Engineer: The target is a muconolactone isomerase domain-containing protein from Chloroflexota.

Target sequence: MLFYIKGELREQESLPVEKWLGMVASTWQLIKQLENNGKVLAGGAMIGQRAGCVIVDVDSNEELSDLLTRLPVAGYMNWEVVPLIPADTALESAKWALQQLSLAGTR

Starting antibody Fv, numbered sequentially along each chain: VH: QVQLVQSGAEVKKPGASVKVSCKASGYTFTDYAIHWVRQAPGQGLEWMGNIDAGMGFTNYAEKFKNRVTMTRDTSISTAYMELSRLRSDDTAVYYCARQDGDIGLDYWGQGTLVTVSS VL: DIVMTQSPLSLPVTPGEPASISCRSSQNLLRSNGRNALEWYLQKPGQSPQLLIYKVSNRASGVPDRFSGSGSGTDFTLKISRVEAEDVGVYYCFQSLGRFRTFGQGTKVEIK

In silico complex, binder last:
Amino acid sequence: MLFYIKGELREQESLPVEKWLGMVASTWQLIKQLENNGKVLAGGAMIGQRAGCVIVDVDSNEELSDLLTRLPVAGYMNWEVVPLIPADTALESAKWALQQLSLAGTR
Amino acid sequence: QVQLVQSGAEVKKPGASVKVSCKASGYTFTDYAIHWVRQAPGQGLEWMGNIDAGMGFTNYAEKFKNRVTMTRDTSISTAYMELSRLRSDDTAVYYCARQDGDIGLDYWGQGTLVTVSS
Amino acid sequence: DIVMTQSPLSLPVTPGEPASISCRSSQNLLRSNGRNALEWYLQKPGQSPQLLIYKVSNRASGVPDRFSGSGSGTDFTLKISRVEAEDVGVYYCFQSLGRFRTFGQGTKVEIK
């Protein structure tokens, strides 16, 4: 199951810089390991923001929830979670929709 | 010295389960993934799955997804592979191997022979 | 599932001669970072497998420079410039793209 995930530090969070940087480093180390194992397909730190995003491939909503909860930064982040379909599926859906319009345009 | 030491050979009857251990030493266990690979007599290598030692997330090959469980105990730097509902074609040597980032399976255990016979 | 197909499956060689093993994947192995997720392993008789080549062309630690890997996308090659007696064994290509992994069937290299 594919998801886009963005995590952004909550606007009102006030953290000592050393503690925040430590949690960020630990989080990216874990994300790198997940990338090596294919659970994270791509991602990075968002330039100029205290935020990051990843595309993940997980077995279930429960696995996704567990993954996000166990990240060191989890307690300080607002999460955006967007389910995705593969590009091939999106393409076939678009082809089907075009065909329906064509059929509707014929007698 | 990076080393993976596996548990000893086992003989099982069809329908039983087997749990093979893989004890890691010489590195920070939780920074790496452990893969399990088997080899039936006279056959090639077959990937079964992996586990991230840090967070414990797994990926299982479809063939084994409903019969295999991979776990680890970080307090003793040990990974485990349990295969249930054994049948005679599960007779194989089972290897554990460490994944080093995007490099690959750089260190392998000595293998564990599991024999399934009636 | 990504199928890895090796050719030949058996390769009798004369020491001192070159050898070449092909590996073809059913899907492009290019990761989003521009690297191909392709490795080669050697299993010598009676031993555990050992990593030989990673990321198509990088030799693992301790691997002699007579081994080289090449290719991209779906077609990959392992070459041994001058085969030595210690090079006998079964060679496997391996894809590490995404969550799931697949070995090729293996190529048995043996002395004529």
């Amino acid at each position: 199951m594919l998801f886009y995930i963005k995590g952004e530090l909550r606007e009102q969070e006030s953290l000592p810089v050393e503690k925040w940087l430590g949690m960020v480093a630990s989080t990216w180390q874990l994300i790198k390991q997940l990338e090596n194992n294919g659970k994270v397909l791509a991602g990075g730190a968002m330039i100029g923001q205290r935020a990051g995003c990843v595309i993940v491939d997980v077995d279930s909503n429960e696995e996704l929830s567990d993954l996000l909860t166990r990240l060191p930064v989890a307690g300080y982040m607002n999460w955006e979670v967007v389910p995705l379909i593969p590009a091939d599926t999106a393409l076939e859906s678009a082809k089907w929709a075009l065909q329906q319009l064509s059929l509707a345009g014929t007698r | 010295q990076v080393q993976l030491v596996q548990s000893g050979a086992e003989v099982k009857k069809p329908g039983a389960s087997v749990k093979v251990s893989c004890k890691a030493s010489g590195y920070t266990f939780t920074d790496y993934a452990i893969h399990w690979v088997r080899q039936a007599p006279g056959q090639g290598l077959e990937w079964m799955g992996n586990i991230d030692a840090g967070m414990g997330f797994t990926n299982y090959a479809e063939k084994f997804k409903n019969r295999v469980t991979m776990t680890r105990d970080t307090s003793i730097s040990t990974a485990y592979m349990e295969l249930s509902r054994l049948r005679s074609d599960d007779t194989a040597v089972y290897y554990c191997a460490r994944q080093d980032g995007d490099i690959g399976l750089d260190y392998w255990g000595q293998g564990t022979l599991v024999t399934v016979s009636s | 599932d990504i199928v890895m197909t090796q050719s030949p499956l058996s390769l009798p060689v004369t020491p001192g001669e070159p050898a070449s093993i092909s590996c073809r994947s059913s899907q492009n192995l290019l990761r989003s970072n521009g690297r191909n997720a392709l490795e080669w392993y050697l299993q010598k008789p009676g031993q555990s497998p050992q990593l030989l080549i990673y990321k198509v062309s990088n030799r693992a630690s301790g691997v002699p420079d007579r081994f080289s890997g090449s290719g991209s996308g779906t077609d990959f090659t392992l070459k041994i410039s001058r085969v030595e007696a210690e090079d006998v064994g079964v060679y496997y290509c391996f894809q590490s793209l995404g969550r799931f992994r697949t070995f090729g069937q293996g190529t048995k290299v043996e002395i004529k």

Analyst: All structures here, and all verdicts on whether binding rises, falls or holds, are computed rather than measured.

Engineer: What does heavy-chain M55W/F57K/Q99Y with light-chain R99W do?

Analyst: It scores far below the starting design, with no reliable pose. Originally, heavy-chain M55 and F57 in CDR-H2 cover a helical target patch including L30, L34, L67 and R70, while heavy-chain Q99 hydrogen-bonds to the target's N36 backbone. Light-chain R99 in CDR-L3 forms salt bridges with target D57 and D59. All these positions change together, so none can be singled out.

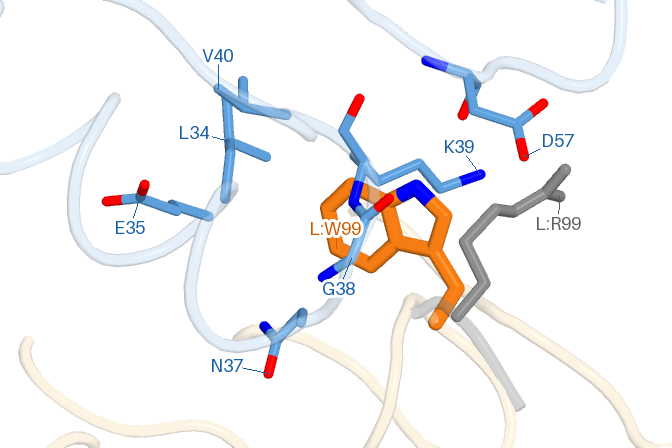
Light-chain R99W laid onto the earlier pose near target G38, K39 and D57, with the old side chain gray, the new one orange and target residues blue. Only one of the repeated predictions is pictured each time, with dashes for its possible hydrogen bonds; the text goes by what most predictions agree on, which may be fewer bonds.

Engineer: And heavy-chain F57I alone?

Analyst: Predicted affinity decreases. Phenylalanine lies against target E63, D66, L67 and R70, whereas isoleucine keeps only L67 and picks up K39. A short, branched side chain probably cannot span this helical surface as a ring does.

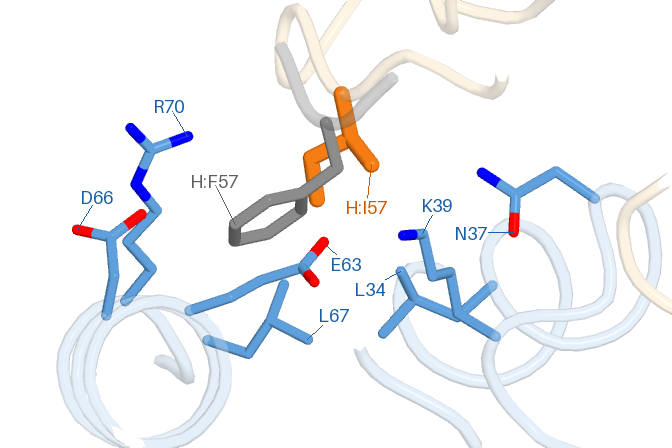
Heavy-chain F57I with target K39, E63, D66, L67 and R70.

Engineer: How does heavy-chain M55P with light-chain A37F fare?

Analyst: The calculation disfavors it. Proline retains contact with target L30 and the backbone hydrogen bond to R70, but loses methionine's packing against L34 and R70. Heavy-chain D52 gains a hydrogen bond to target N37, and heavy-chain F57 reaches L34, apparently without compensating. Light-chain position 37 makes no lasting contact either way, so I suspect the proline, though it is not isolated.

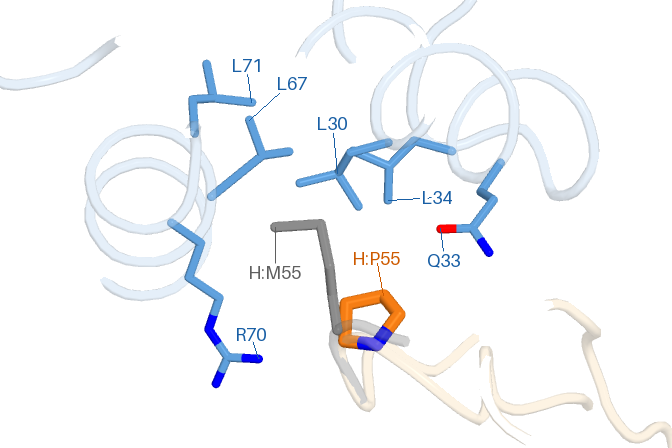
Heavy-chain M55P with target L30, L34 and R70.

Engineer: What about heavy-chain D52P/F57K?

Analyst: It scores below the starting design, and its placement is uncertain. Heavy-chain D52 only grazes target Q33 and N37, but proline could distort CDR-H2. Lysine gives up the ring that covers target L67. Either might be responsible.

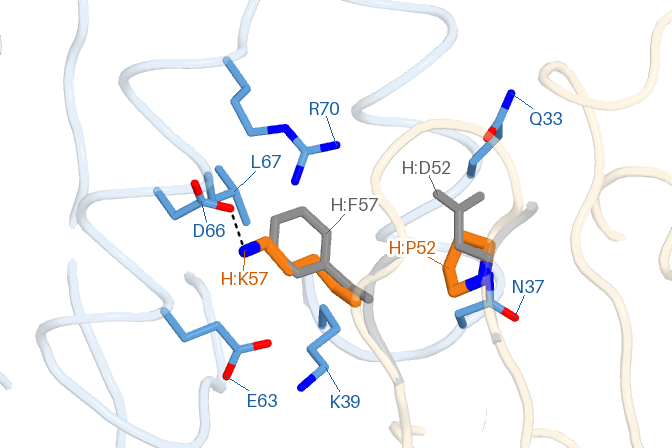
Heavy-chain D52P/F57K with target Q33, N37, E63, D66, L67 and R70.

Engineer: What happens with light-chain R99F by itself?

Analyst: The predicted effect is strongly negative, and no dependable pose emerges. Arginine rests against target G38, D57 and V58 and pairs with the carboxylates of D57 and D59, despite the like charge of target K39 nearby. Phenylalanine offers neither charge nor side-chain hydrogen bonds, which suggests those salt bridges anchor the complex.

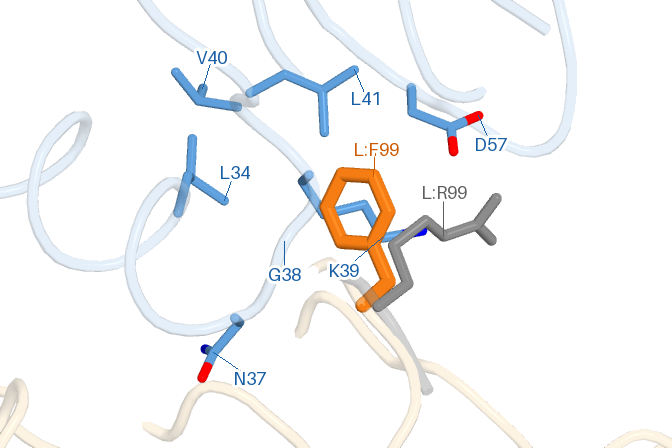
Light-chain R99F laid onto the earlier pose near target G38, K39 and D57.

Engineer: Suppose we take heavy-chain F57Y with light-chain S32F.

Analyst: Predicted affinity increases, making this the best design so far. Tyrosine keeps a ring against target E63 and L67, reaches L34, and adds hydrogen bonds to D66 and the L67 backbone. That suits a surface where leucines sit among charged residues. In CDR-L1, serine only brushes target L41 and A42, while phenylalanine settles against A42. Heavy-chain N50 and N59 also gain hydrogen bonds to target N37, though heavy-chain D31 loses its bond to Q33. Either mutation could supply the gain, and both carry forward.

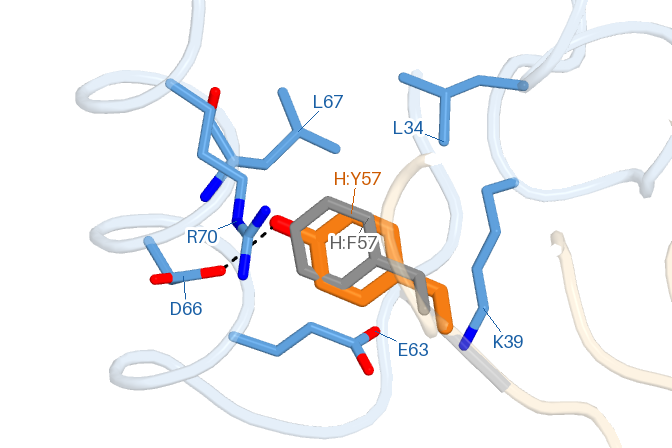
Heavy-chain F57Y with target L34, E63, D66 and L67.

Engineer: On that background, what does light-chain G98P/R99N do?

Analyst: It scores far below the best design so far, and the model cannot place it reliably. Asparagine is short and neutral, so it cannot reproduce the salt bridges to target D57 and D59. The glycine only skims target N37 and G38, but proline there may also bend CDR-L3 unfavorably.

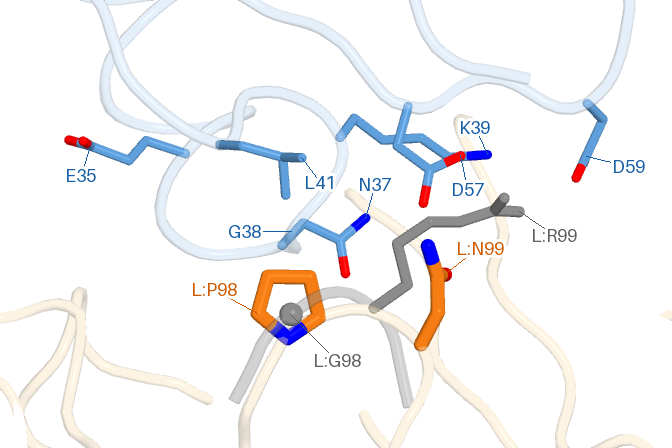
Light-chain G98P/R99N laid onto the earlier pose near target N37, G38, D57 and D59.

Engineer: And heavy-chain D100L with light-chain V56I?

Analyst: The predicted effect is neutral, and neither is kept. These positions, in CDR-H3 and CDR-L2, have no persistent target contact before or after, which may explain the tolerance.

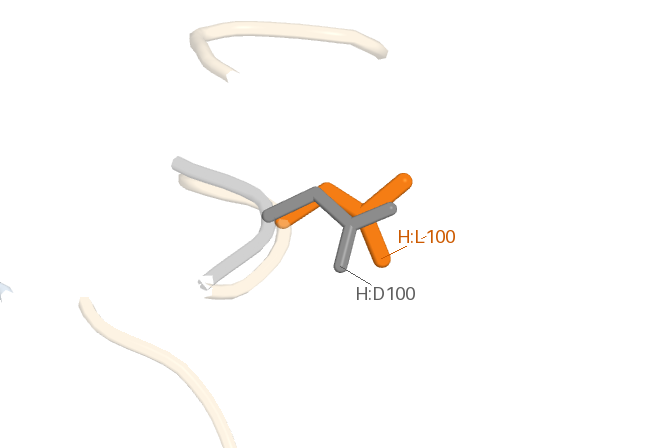
Heavy-chain D100L, with no target residue close enough to draw.

Engineer: What comes of light-chain F32Y?

Analyst: Predicted affinity is essentially unchanged, so phenylalanine stays. Tyrosine keeps the contact with target A42, extends to L41 and E35, and hydrogen-bonds to E35. Meanwhile, heavy-chain M55 loses its packing against target R70. The changes may offset each other, or an exposed hydrogen bond may gain little over one to water.

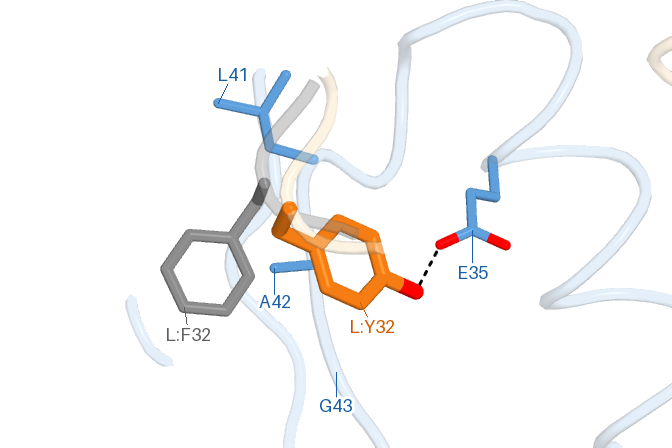
Light-chain F32Y with target E35, L41 and A42.

Engineer: How about heavy-chain D102S with light-chain R99Q?

Analyst: The calculation strongly disfavors it. Heavy-chain position 102 stays at the fringe of target N36. Glutamine touches target G38 and K39 and hydrogen-bonds to the backbone of G38 and D57, but the salt bridges vanish. Heavy-chain T58 loses its backbone bond to target K39, while heavy-chain D31 regains one to Q33. The missing arginine is the likelier cause, given the result for light-chain R99F.

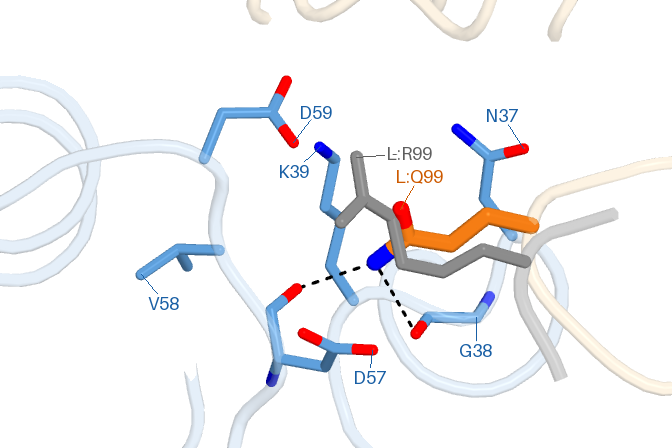
Light-chain R99Q with target G38, K39, D57 and D59.

Engineer: What is the verdict on heavy-chain N50S/N59D/D102T with light-chain F32M?

Analyst: Predicted affinity decreases sharply, with no trustworthy pose. Both heavy-chain asparagines hydrogen-bond to target N37 beforehand. Serine may be too short for that, and aspartate lacks the amide donor. The ring against target A42 goes too, while heavy-chain position 102 has little contact to lose. The individual costs cannot be separated.

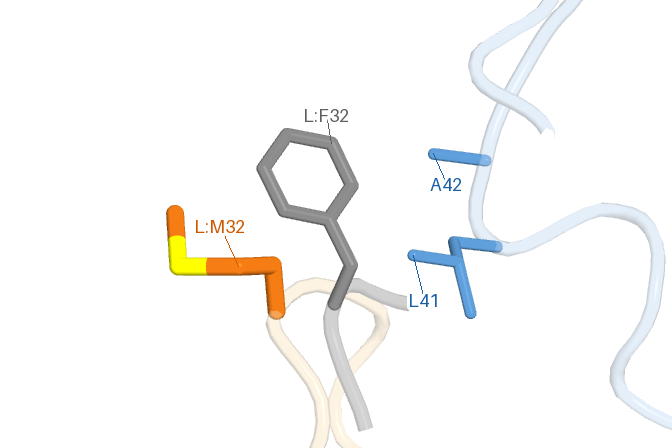
Light-chain F32M laid onto the earlier pose near target L41 and A42.

Engineer: And heavy-chain T30R/Y57G with light-chain F32L/R101L?

Analyst: This variant scores far below the best design so far, and its binding mode is unresolved. Glycine removes the whole tyrosine side chain from target L34, E63, D66 and L67. The leucines replace the ring at target A42 and the arginine that hydrogen-bonds to the N36 backbone. Heavy-chain T30 bonds to target Q33 through backbone, so its replacement is harder to judge. Several losses probably add up.

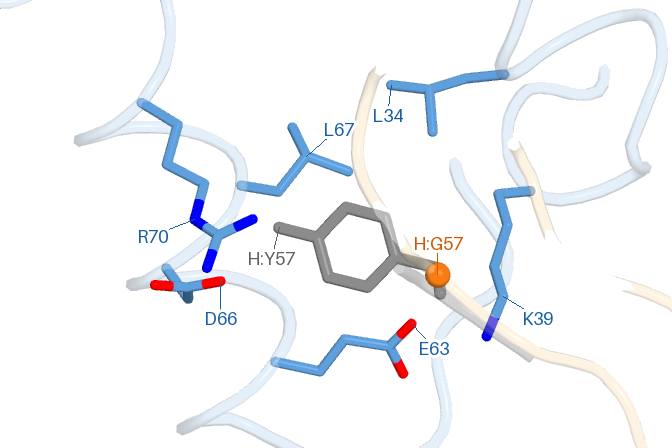
Heavy-chain Y57G with target L34, E63, D66, L67 and R70.

Engineer: What does heavy-chain A33I do?

Analyst: The predicted effect is positive, and it becomes the best design so far. Alanine in CDR-H1 makes no lasting target contact, whereas isoleucine sits against N36 and N37. Heavy-chain D52 and M55 also come to rest on target Q33. The larger side chain seems to fill a gap beside the helix, where even polar residues offer surface for packing.

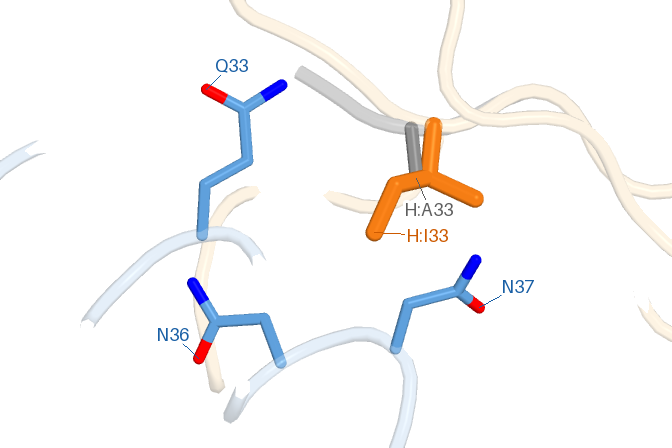
Heavy-chain A33I with target Q33, N36 and N37.

Engineer: With that in place, what about heavy-chain D100L/G101S and light-chain R35S/N36T?

Analyst: It scores above the best design so far, and the whole set carries forward. The contacts do not explain why. Heavy-chain position 101 only grazes target N36 as either residue, and the others stay out of steady contact. Loop shape or charge might matter, but no single mutation can take the credit.

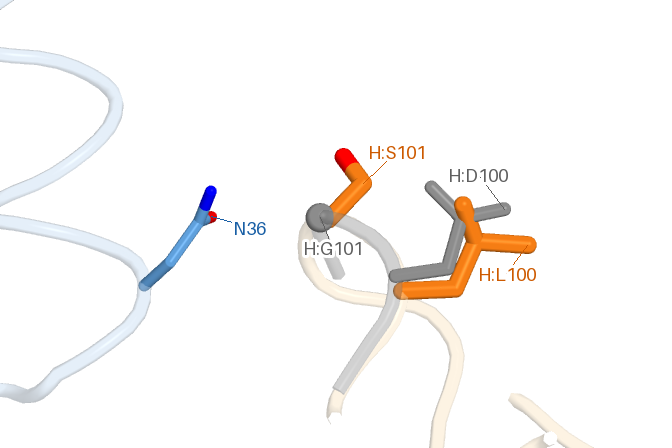
Heavy-chain D100L/G101S with target N36.

Engineer: And light-chain R99H?

Analyst: Predicted affinity decreases, so arginine stays. Histidine lies against target G38, K39 and D57 and hydrogen-bonds to the backbone of G38 and D57, but forms no salt bridges. Heavy-chain M55 and Y57 also lose packing against target R70, while heavy-chain T30 gains a backbone bond to Q33. Shorter and mostly neutral, histidine seems a poor match for the acidic site.

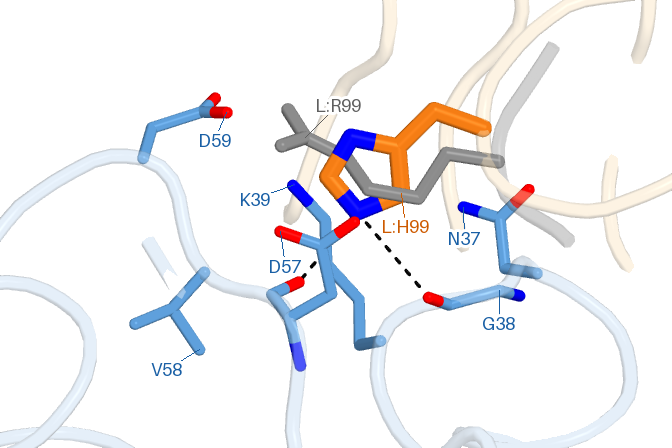
Light-chain R99H with target G38, K39, D57 and D59.

Engineer: Which design comes out best overall?

Analyst: The one with heavy-chain A33I/F57Y/D100L/G101S and light-chain S32F/R35S/N36T. It scores far above the start, with a confidently predicted interface.

Its sequence is: VH: QVQLVQSGAEVKKPGASVKVSCKASGYTFTDYIIHWVRQAPGQGLEWMGNIDAGMGYTNYAEKFKNRVTMTRDTSISTAYMELSRLRSDDTAVYYCARQLSDIGLDYWGQGTLVTVSS VL: DIVMTQSPLSLPVTPGEPASISCRSSQNLLRFNGSTALEWYLQKPGQSPQLLIYKVSNRASGVPDRFSGSGSGTDFTLKISRVEAEDVGVYYCFQSLGRFRTFGQGTKVEIK

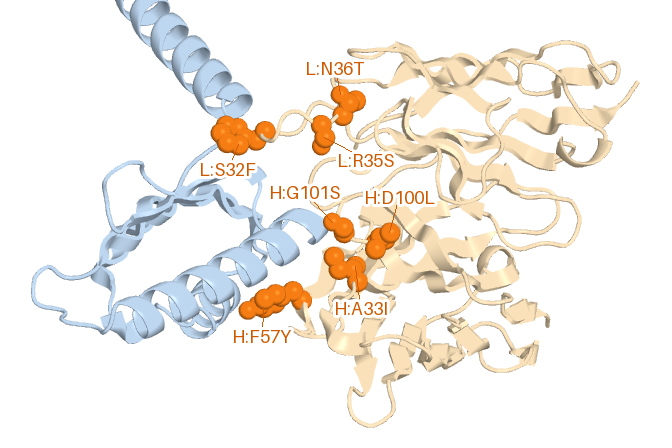
The final complex, with the target pale blue, the binder pale orange and side chains that differ from the start as orange spheres.

Engineer: So what does this target want from a binder?

Analyst: The predictions favor arginine at light-chain 99, paired with target D57 and D59. On the helical patch around target L34, L67 and R70, they favor a flexible, hydrophobic methionine at heavy-chain 55 and an aromatic ring at heavy-chain 57, where tyrosine can also hydrogen-bond to D66. Isoleucine at heavy-chain 33 fits against target N36 and N37, and phenylalanine or tyrosine at light-chain 32 covers A42.

The best-scoring design also keeps a polar network: heavy-chain N50 and N59 bond to target N37, while heavy-chain Q99 and light-chain R101 bond to the N36 backbone. These are never changed alone, so their individual value is less certain.

The calculations argue against removing the charge at light-chain 99 or the ring at heavy-chain 57. Variants with proline in the contacting loops also score lower, though always alongside other mutations. Extra hydrogen bonds alone do not guarantee a predicted gain, and here they never make up for the lost salt bridges.